The target is a bacterial YCII-related domain-containing protein.

Target sequence: MTTLFAIHALDRDGALPVRLAHYDAHKAFLSDTSAHGVRIVMSGPLMSDDGEAMIGSLFLVEAPDRSHVEAFNRADPFHAAGIWRAVTITRFLRRQG

Starting nanobody, numbered sequentially along the chain: QVQLVESGGGLVQAGGSLRLSCAASGSISSIFAMGWYRQAPGKQRELVAAITGRGELTYGDFVKGRFTISRGNAKNTVYLQMNSLSVEDTAVYYCAALVLLESGDMDRYWGQGTQVTVSS

Predicted structure:
Amino acid sequence: MTTLFAIHALDRDGALPVRLAHYDAHKAFLSDTSAHGVRIVMSGPLMSDDGEAMIGSLFLVEAPDRSHVEAFNRADPFHAAGIWRAVTITRFLRRQG
Amino acid sequence: QVQLVESGGGLVQAGGSLRLSCAASGSISSIFAMGWYRQAPGKQRELVAAITGRGELTYGDFVKGRFTISRGNAKNTVYLQMNSLSVEDTAVYYCAALVLLESGDMDRYWGQGTQVTVSS
């Protein structure tokens, strides 16, 4: 499990109240990812340039392959709640950090 | 840590009005959103109104134009003006904030809740 993937998820319009309502479930989901064979290297909200609005989520995860990452993303309570309008999963090679 | 302090709840007759206030304090770097949720006995907590750092507003469907959320000058305070109250609005009203802490962590905070009781 040495392959890294970036999950780039962009919020739909009006997602913020849904983020508020589901935040505890999302945080709990992210605290134990072993059932999905995924390790979170880092994660957090994507922000507008002025820093005042959340516009998405970014995850850097370690997983055996893309299919594990796709299953992990589908299992996130934010996915079921319809927060994200677009999700892109891309293999990432860490050079620094 | 962060504290959310609500005020303004109480007993009011149907058709009446109340104004709720909530102030956030503590080790806050920024506030991404603040809002109000309510919970009646035996029911799930539901969105009443929310406002983002940019001032974007969202209301629960049951509000139907009766309630207005606004933000104070210091952006760490929100108000909920509740008009045309009915007995169905009886609930504990909770302030919530999604906060970036000075530590760099992000979390959602709840207030202790303020009771709103609407009598017929």
């Amino acid at each position: 499990m040495t392959t890294l993937f970036a999950i780039h998820a962009l919020d739909r319009d009006g997602a913020l109240p849904v983020r508020l309502a589901h935040y505890d479930a999302h945080k709990a989901f992210l605290s134990d990812t072993s059932a999905h064979g995924v390790r979170i290297v880092m994660s957090g909200p994507l922000m507008s340039d002025d820093g005042e609005a959340m516009i998405g989520s970014l995850f850097l995860v370690e997983a055996p392959d893309r299919s594990h990452v796709e299953a992990f993303n589908r299992a996130d309570p934010f996915h079921a709640a319809g927060i994200w309008r677009a999700v892109t999963i891309t293999r990432f090679l860490r050079r620094q950090g | 840590q962060v504290q959310l302090v609500e005020s303004g709840g109480g007993l009011v007759q149907a058709g009446g009005s109340l104004r709720l206030s909530c102030a956030a304090s503590g080790s806050i770097s920024s506030i991404f959103a603040m809002g109000w949720y309510r919970q009646a006995p035996g029911k799930q907590r539901e969105l009443v109104a929310a406002i983002t750092g940019r001032g974007e507003l969202t209301y629960g469907d049951f509000v139907k134009g009766r309630f207005t959320i606004s933000r104070g000058n210091a952006k760490n305070t929100v108000y909920l003006q509740m008009n045309s109250l009915s007995v169905e609005d009886t609930a504990v009203y909770y302030c919530a904030a999604l906060v970036l802490l000075e530590s760099g962590d992000m979390d959602r905070y709840w207030g202790q809740g303020t009771q709103v009781t609407v009598s017929s």

All structures and binding outcomes here are computed predictions, not laboratory measurements.

## Trial 1

Rate G53N/T58P: is it predicted to help, hurt, or be neutral?

Result: Neutral. In the binder's CDR2, N53 only grazes target E52, as glycine does, while P58 keeps little of threonine's packing against target P17. The starting design remains the parent sequence, the one each trial modifies.

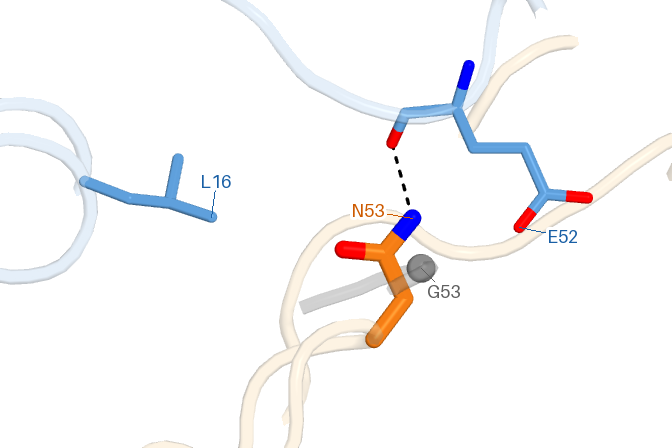
G53N, with the old residue in gray, the new side chain in orange, and target L16 and E52 in blue. In every panel, a dashed line is a polar contact in that particular model; the text counts only contacts that most of the models share.

## Trial 2

Judge the T52F/R108Y variant: does predicted binding drop?

Result: Yes, it drops. In the parent sequence, T52 in CDR2 rests against target L16. R108 in CDR3 forms a salt bridge with target D24, hydrogen-bonds to the L20 backbone and leans on Y23. The variant cannot be placed reliably, so neither mutation can be singled out.

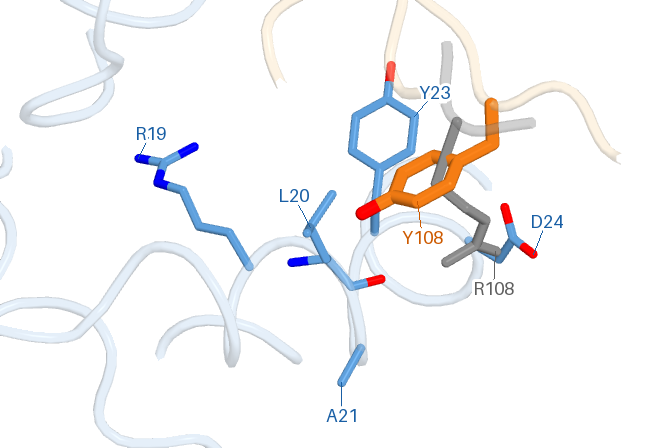
R108Y beside target L20, Y23 and D24.

## Trial 3

Could G53H/R108Y cost the binder some of its grip?

Result: No, the modelled grip stays as before. H53 hydrogen-bonds to target E52, and Y108 trades arginine's polar bonds for packing along target R19, L20 and Y23. Binder R45 takes over the salt bridge to target D24, and nearby packing shifts. This suggests T52F is the problem in trial 2, unless H53 compensates here. The parent sequence stays.

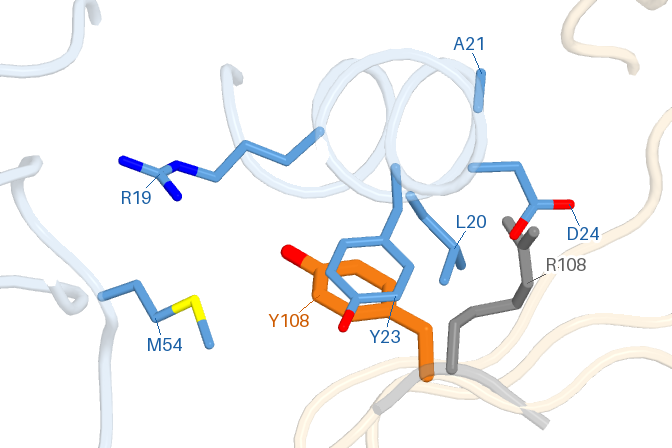
R108Y with target R19, L20, Y23 and D24.

## Trial 4

How would you describe the predicted impact of G53I/A97L on binding?

Result: Negative, most likely. Binder G53 and A97 lie at the edge of contact with target E52 and L20, respectively. Larger side chains might crowd either spot, but the modelled complex is too uncertain to tell.

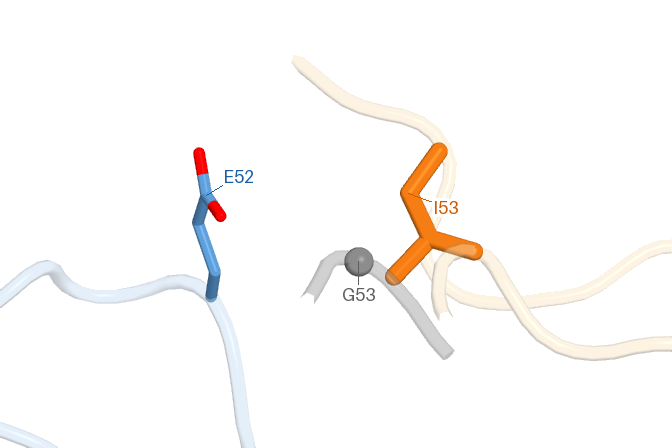
G53I beside target E52.

## Trial 5

Is predicted binding gained or reduced with R54T/R108L?

Result: Neither; it is about unchanged. T54 gives up arginine's hydrogen bond to target S48, salt bridge with D50 and packing against A53. L108 keeps only the contact with target Y23. Both arginines' polar bonds therefore seem dispensable here. The parent sequence is retained.

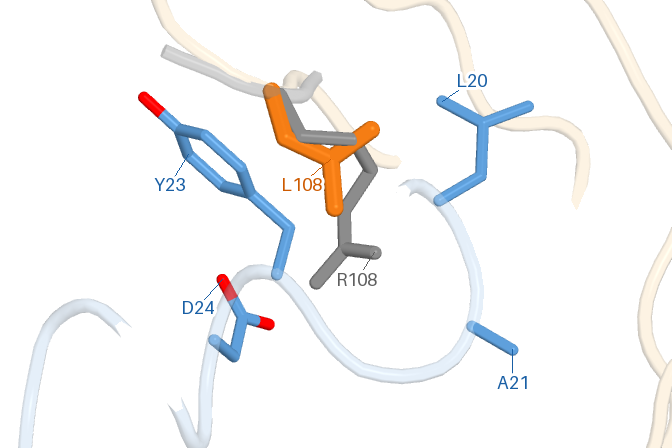
R108L near target L20, Y23 and D24.

## Trial 6

Rate R54T/D107P: is it expected to help, hurt, or be neutral?

Result: It hurts, and no dependable binding arrangement emerges. Since R54T is tolerated in trial 5, suspicion falls on D107P. Proline cannot make aspartate's salt bridge with target K27 and may distort the CDR3 backbone.

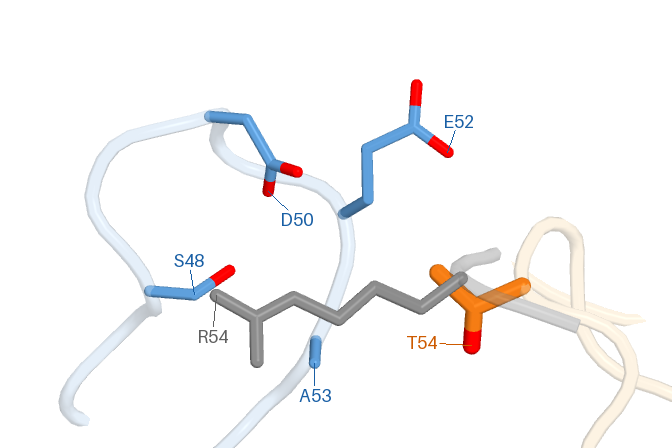
R54T with target S48, D50 and A53.

## Trial 7

Judge the F32M/T52Y variant: does computed binding drop?

Result: Yes, it drops. F32 in CDR1 normally lies against target M47 and M54, whose flexible nonpolar side chains suit an aromatic ring. Losing that ring could matter, as could crowding target L16 with tyrosine, but the variant's placement is unresolved.

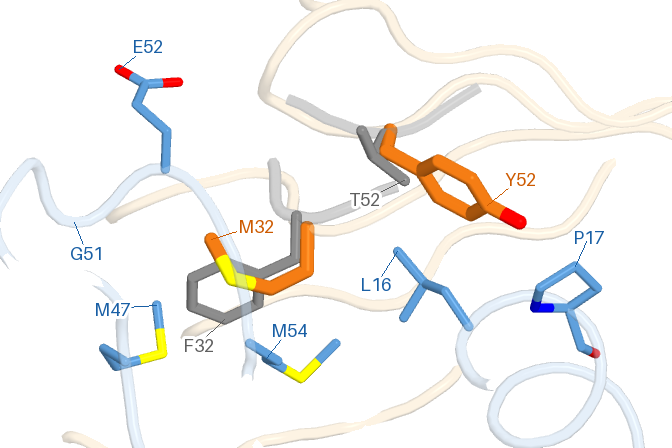
F32M/T52Y with target L16, P17, M47 and M54.

## Trial 8

Could F32S/R54N weaken the binder's hold?

Result: Yes, the predicted hold loosens, leaving no trustworthy contacts to inspect. Small, polar serine seems a poor replacement for the ring against target M47 and M54. Asparagine also cannot form the salt bridge with target D50, although trial 5 tolerates that loss.

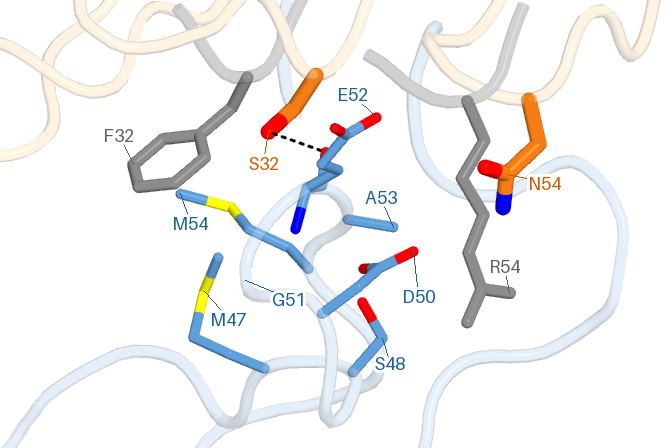
F32S/R54N with target M47, S48, D50 and M54.

## Trial 9

How would you describe the expected impact of R54G/L98V?

Result: Negative, most likely. L98 in CDR3 nestles among target L20, Y23 and M54. Valine may be too short for that hydrophobic space, while glycine removes the side chain reaching target D50 and may loosen CDR2. With no reliable structure, both explanations stay open.

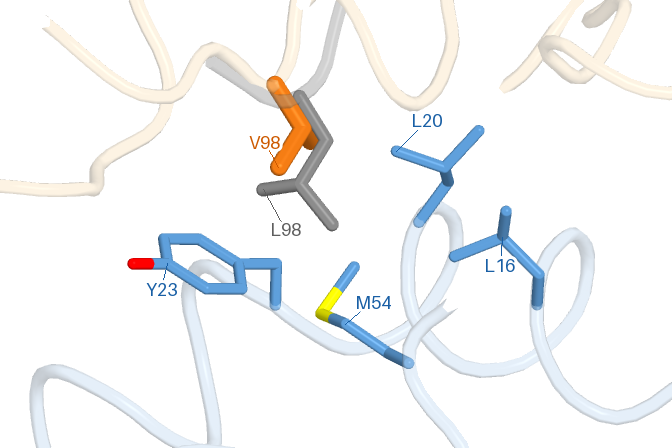
L98V among target L16, L20, Y23 and M54.

## Trial 10

Is modelled binding gained or reduced with G53R/M106L?

Result: Gained. R53 lies along target E52 and forms a salt bridge with it, where glycine hardly makes contact. L106 keeps methionine's backbone hydrogen bond to target Y23 and its packing against P45 and M54, though it no longer packs against Y23. The charge pairing is a plausible cause, but neither mutation is tested alone. This variant becomes the parent sequence.

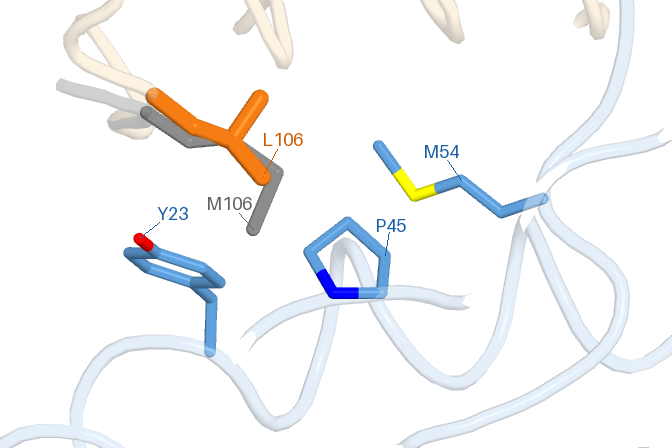
M106L with target Y23, P45 and M54.

## Trial 11

Rate R54L/T58W: does it help, hurt, or leave predicted binding alone?

Result: It helps. L54 loses the salt bridge with target D50 and only brushes E52 and A53. W58 sits against target P17, as threonine does. Aromatic rings often pair well with proline, but these contacts do not clearly explain the gain. Both mutations enter the parent sequence.

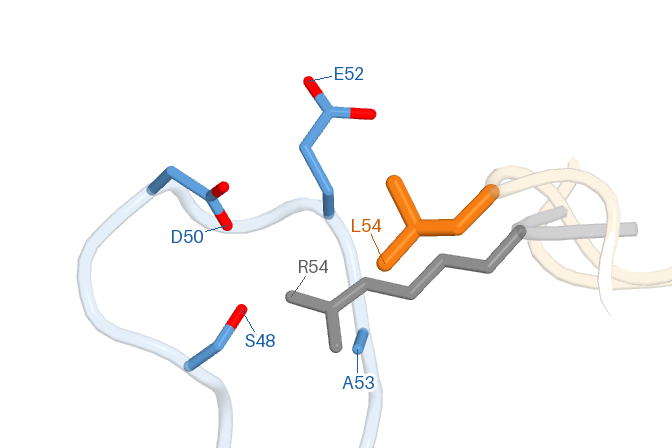
R54L near target D50, E52 and A53.

## Trial 12

Judge the A33L/W58T variant: does predicted binding drop?

Result: No, it climbs sharply. In the parent sequence, A33 in CDR1 reaches only target L16, whereas L33 spans the helical residues L16, P17 and L20. The restored T58 still meets target P17.

Nearby, binder Y37 regains a hydrogen bond to the target P17 backbone, binder A96 meets target L20, and target L16 gains contact with binder L98 while losing its packing with T52. Leucine probably fills this hydrophobic patch better, though W58T may contribute. This variant becomes the parent sequence.

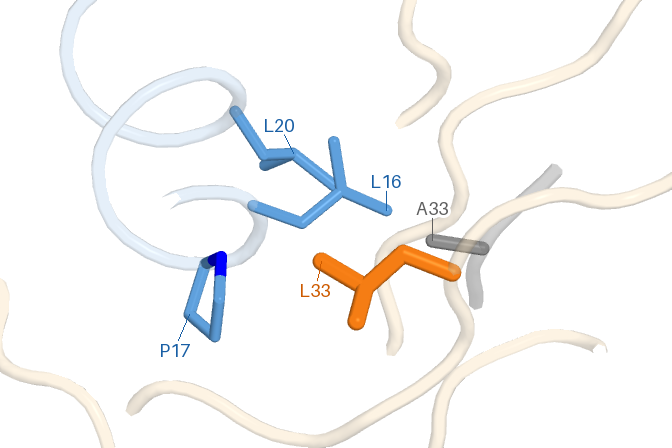
A33L with target L16, P17 and L20.

## Trial 13

Could F32Y/L106M cost the binder some grip?

Result: No, the computed grip is much as before. Y32 keeps contact with target M47 and E52, exchanges M54 for A53, and hydrogen-bonds to the G51 backbone. M106 retains target Y23 and M54 but loses P45. Gains and losses may cancel, and the parent sequence stays.

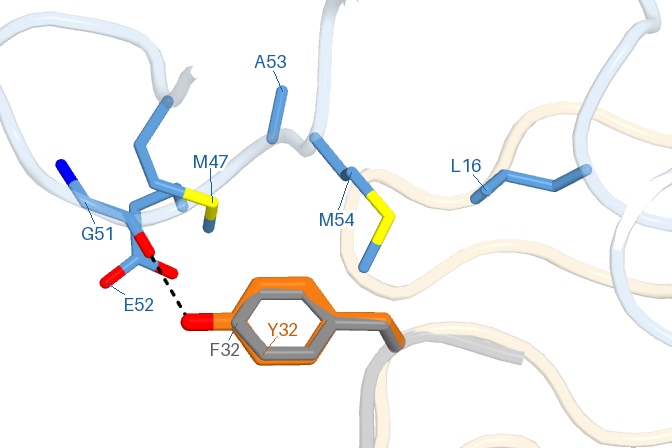
F32Y with target M47, G51, E52 and A53.

## Trial 14

How would you describe the predicted impact of F32R/A96M?

Result: Strongly negative, most likely. Arginine puts a charge where the binder's ring meets target M47, E52 and M54, and methionine adds bulk where A96 already touches target L20. Either could disrupt the fit, but the complex is too uncertain to show how.

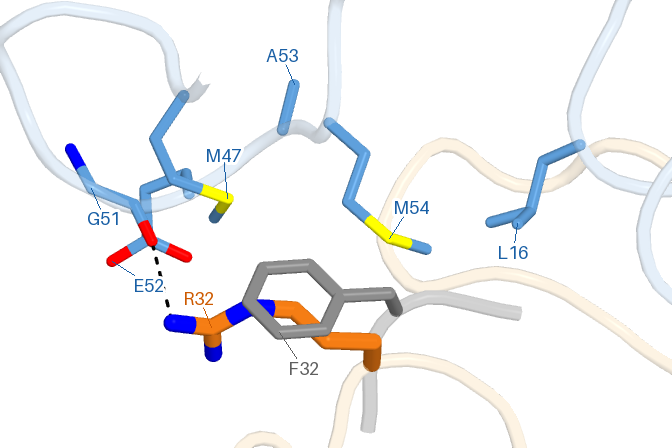
F32R near target M47, E52 and M54.

## Trial 15

Is expected binding gained or reduced with L33N/L106F?

Result: Greatly reduced, and the binder finds no convincing position. Polar asparagine is probably ill suited to target L16, P17 and L20. Rigid phenylalanine may also be too bulky beside target P45 and M54, where leucine or methionine is accommodated.

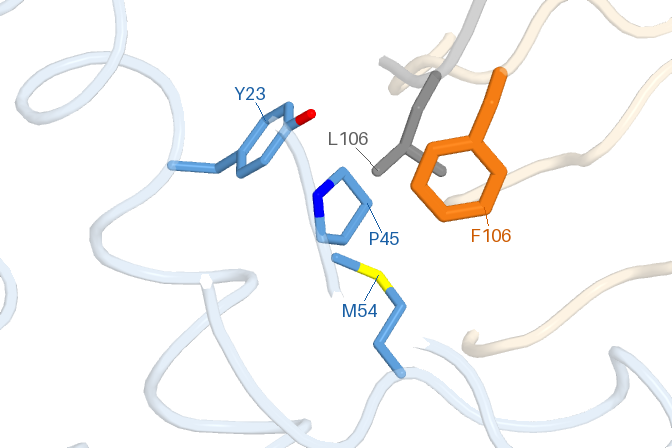
L106F with target Y23, P45 and M54.

## Trial 16

Rate A97W/R108M: is it predicted to help, hurt, or be neutral?

Result: It hurts badly. A97 skims target L20, but W97 makes no consistent contact. M108 lies against target L20 and Y23 without the salt bridge to D24. Binder A96 and W110 lose target L20, and binder F32 loses target E52. Earlier variants tolerate uncharged residues at 108, so tryptophan disturbing its neighbors is the likelier, though unproven, cause.

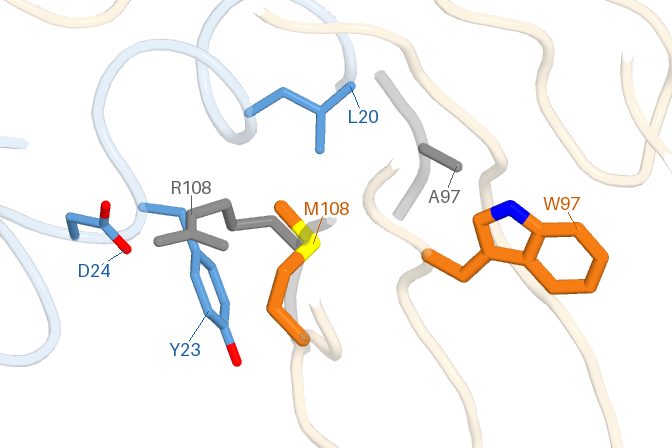
A97W/R108M with target L20, Y23 and D24.

## Trial 17

Judge the T52H/R108L variant: does modelled binding drop?

Result: Yes, steeply, and the new contacts cannot be established. T52 only grazes target L16, yet every variant with a ring at 52 fares worse, suggesting limited room. R108L removes the charge that pairs with target D24, a loss tolerated in trial 5 but possibly costlier in this parent sequence.

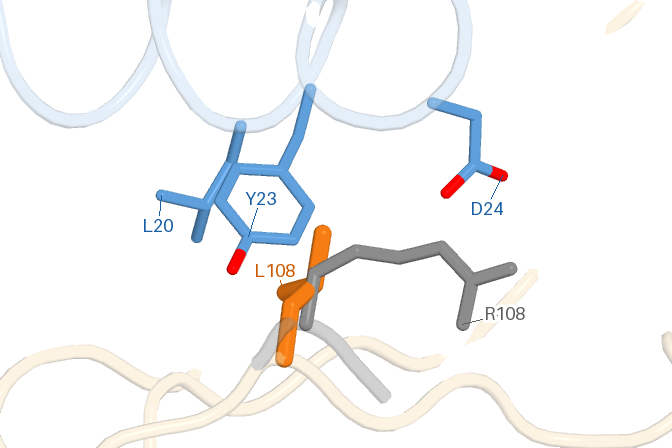
R108L beside target L20, Y23 and D24.

## The best design

The trial 12 variant ranks highest, with predicted binding far better than the start. It carries A33L/G53R/R54L/M106L.

Final sequence: QVQLVESGGGLVQAGGSLRLSCAASGSISSIFLMGWYRQAPGKQRELVAAITRLGELTYGDFVKGRFTISRGNAKNTVYLQMNSLSVEDTAVYYCAALVLLESGDLDRYWGQGTQVTVSS

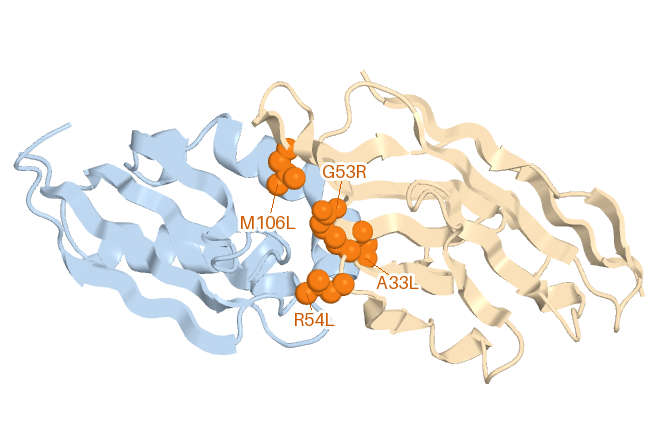
The final complex, with the target pale blue, the binder pale orange, and side chains that differ from the start as orange spheres.

## What this target wants

The predictions favor hydrophobic coverage of target L16, P17, L20 and Y23. Binder L33 and L98 supply it, supported by T58, A96 and framework residues Y37, L47 and W110. They also favor phenylalanine or tyrosine at binder position 32 against target M47, and leucine or methionine at 106 against target M54.

Around this core, binder R53, D107 and R108 pair with target E52, K27 and D24, respectively. The charge at 108 appears replaceable in the starting design, and binder position 54 needs none.

The predictions disfavor variants with rings at binder positions 52 or 106, bulk at 96 or 97, nonaromatic residues at 32, asparagine at 33, valine at 98 or proline at 107. Because the mutations come in pairs, each of these preferences remains an inference.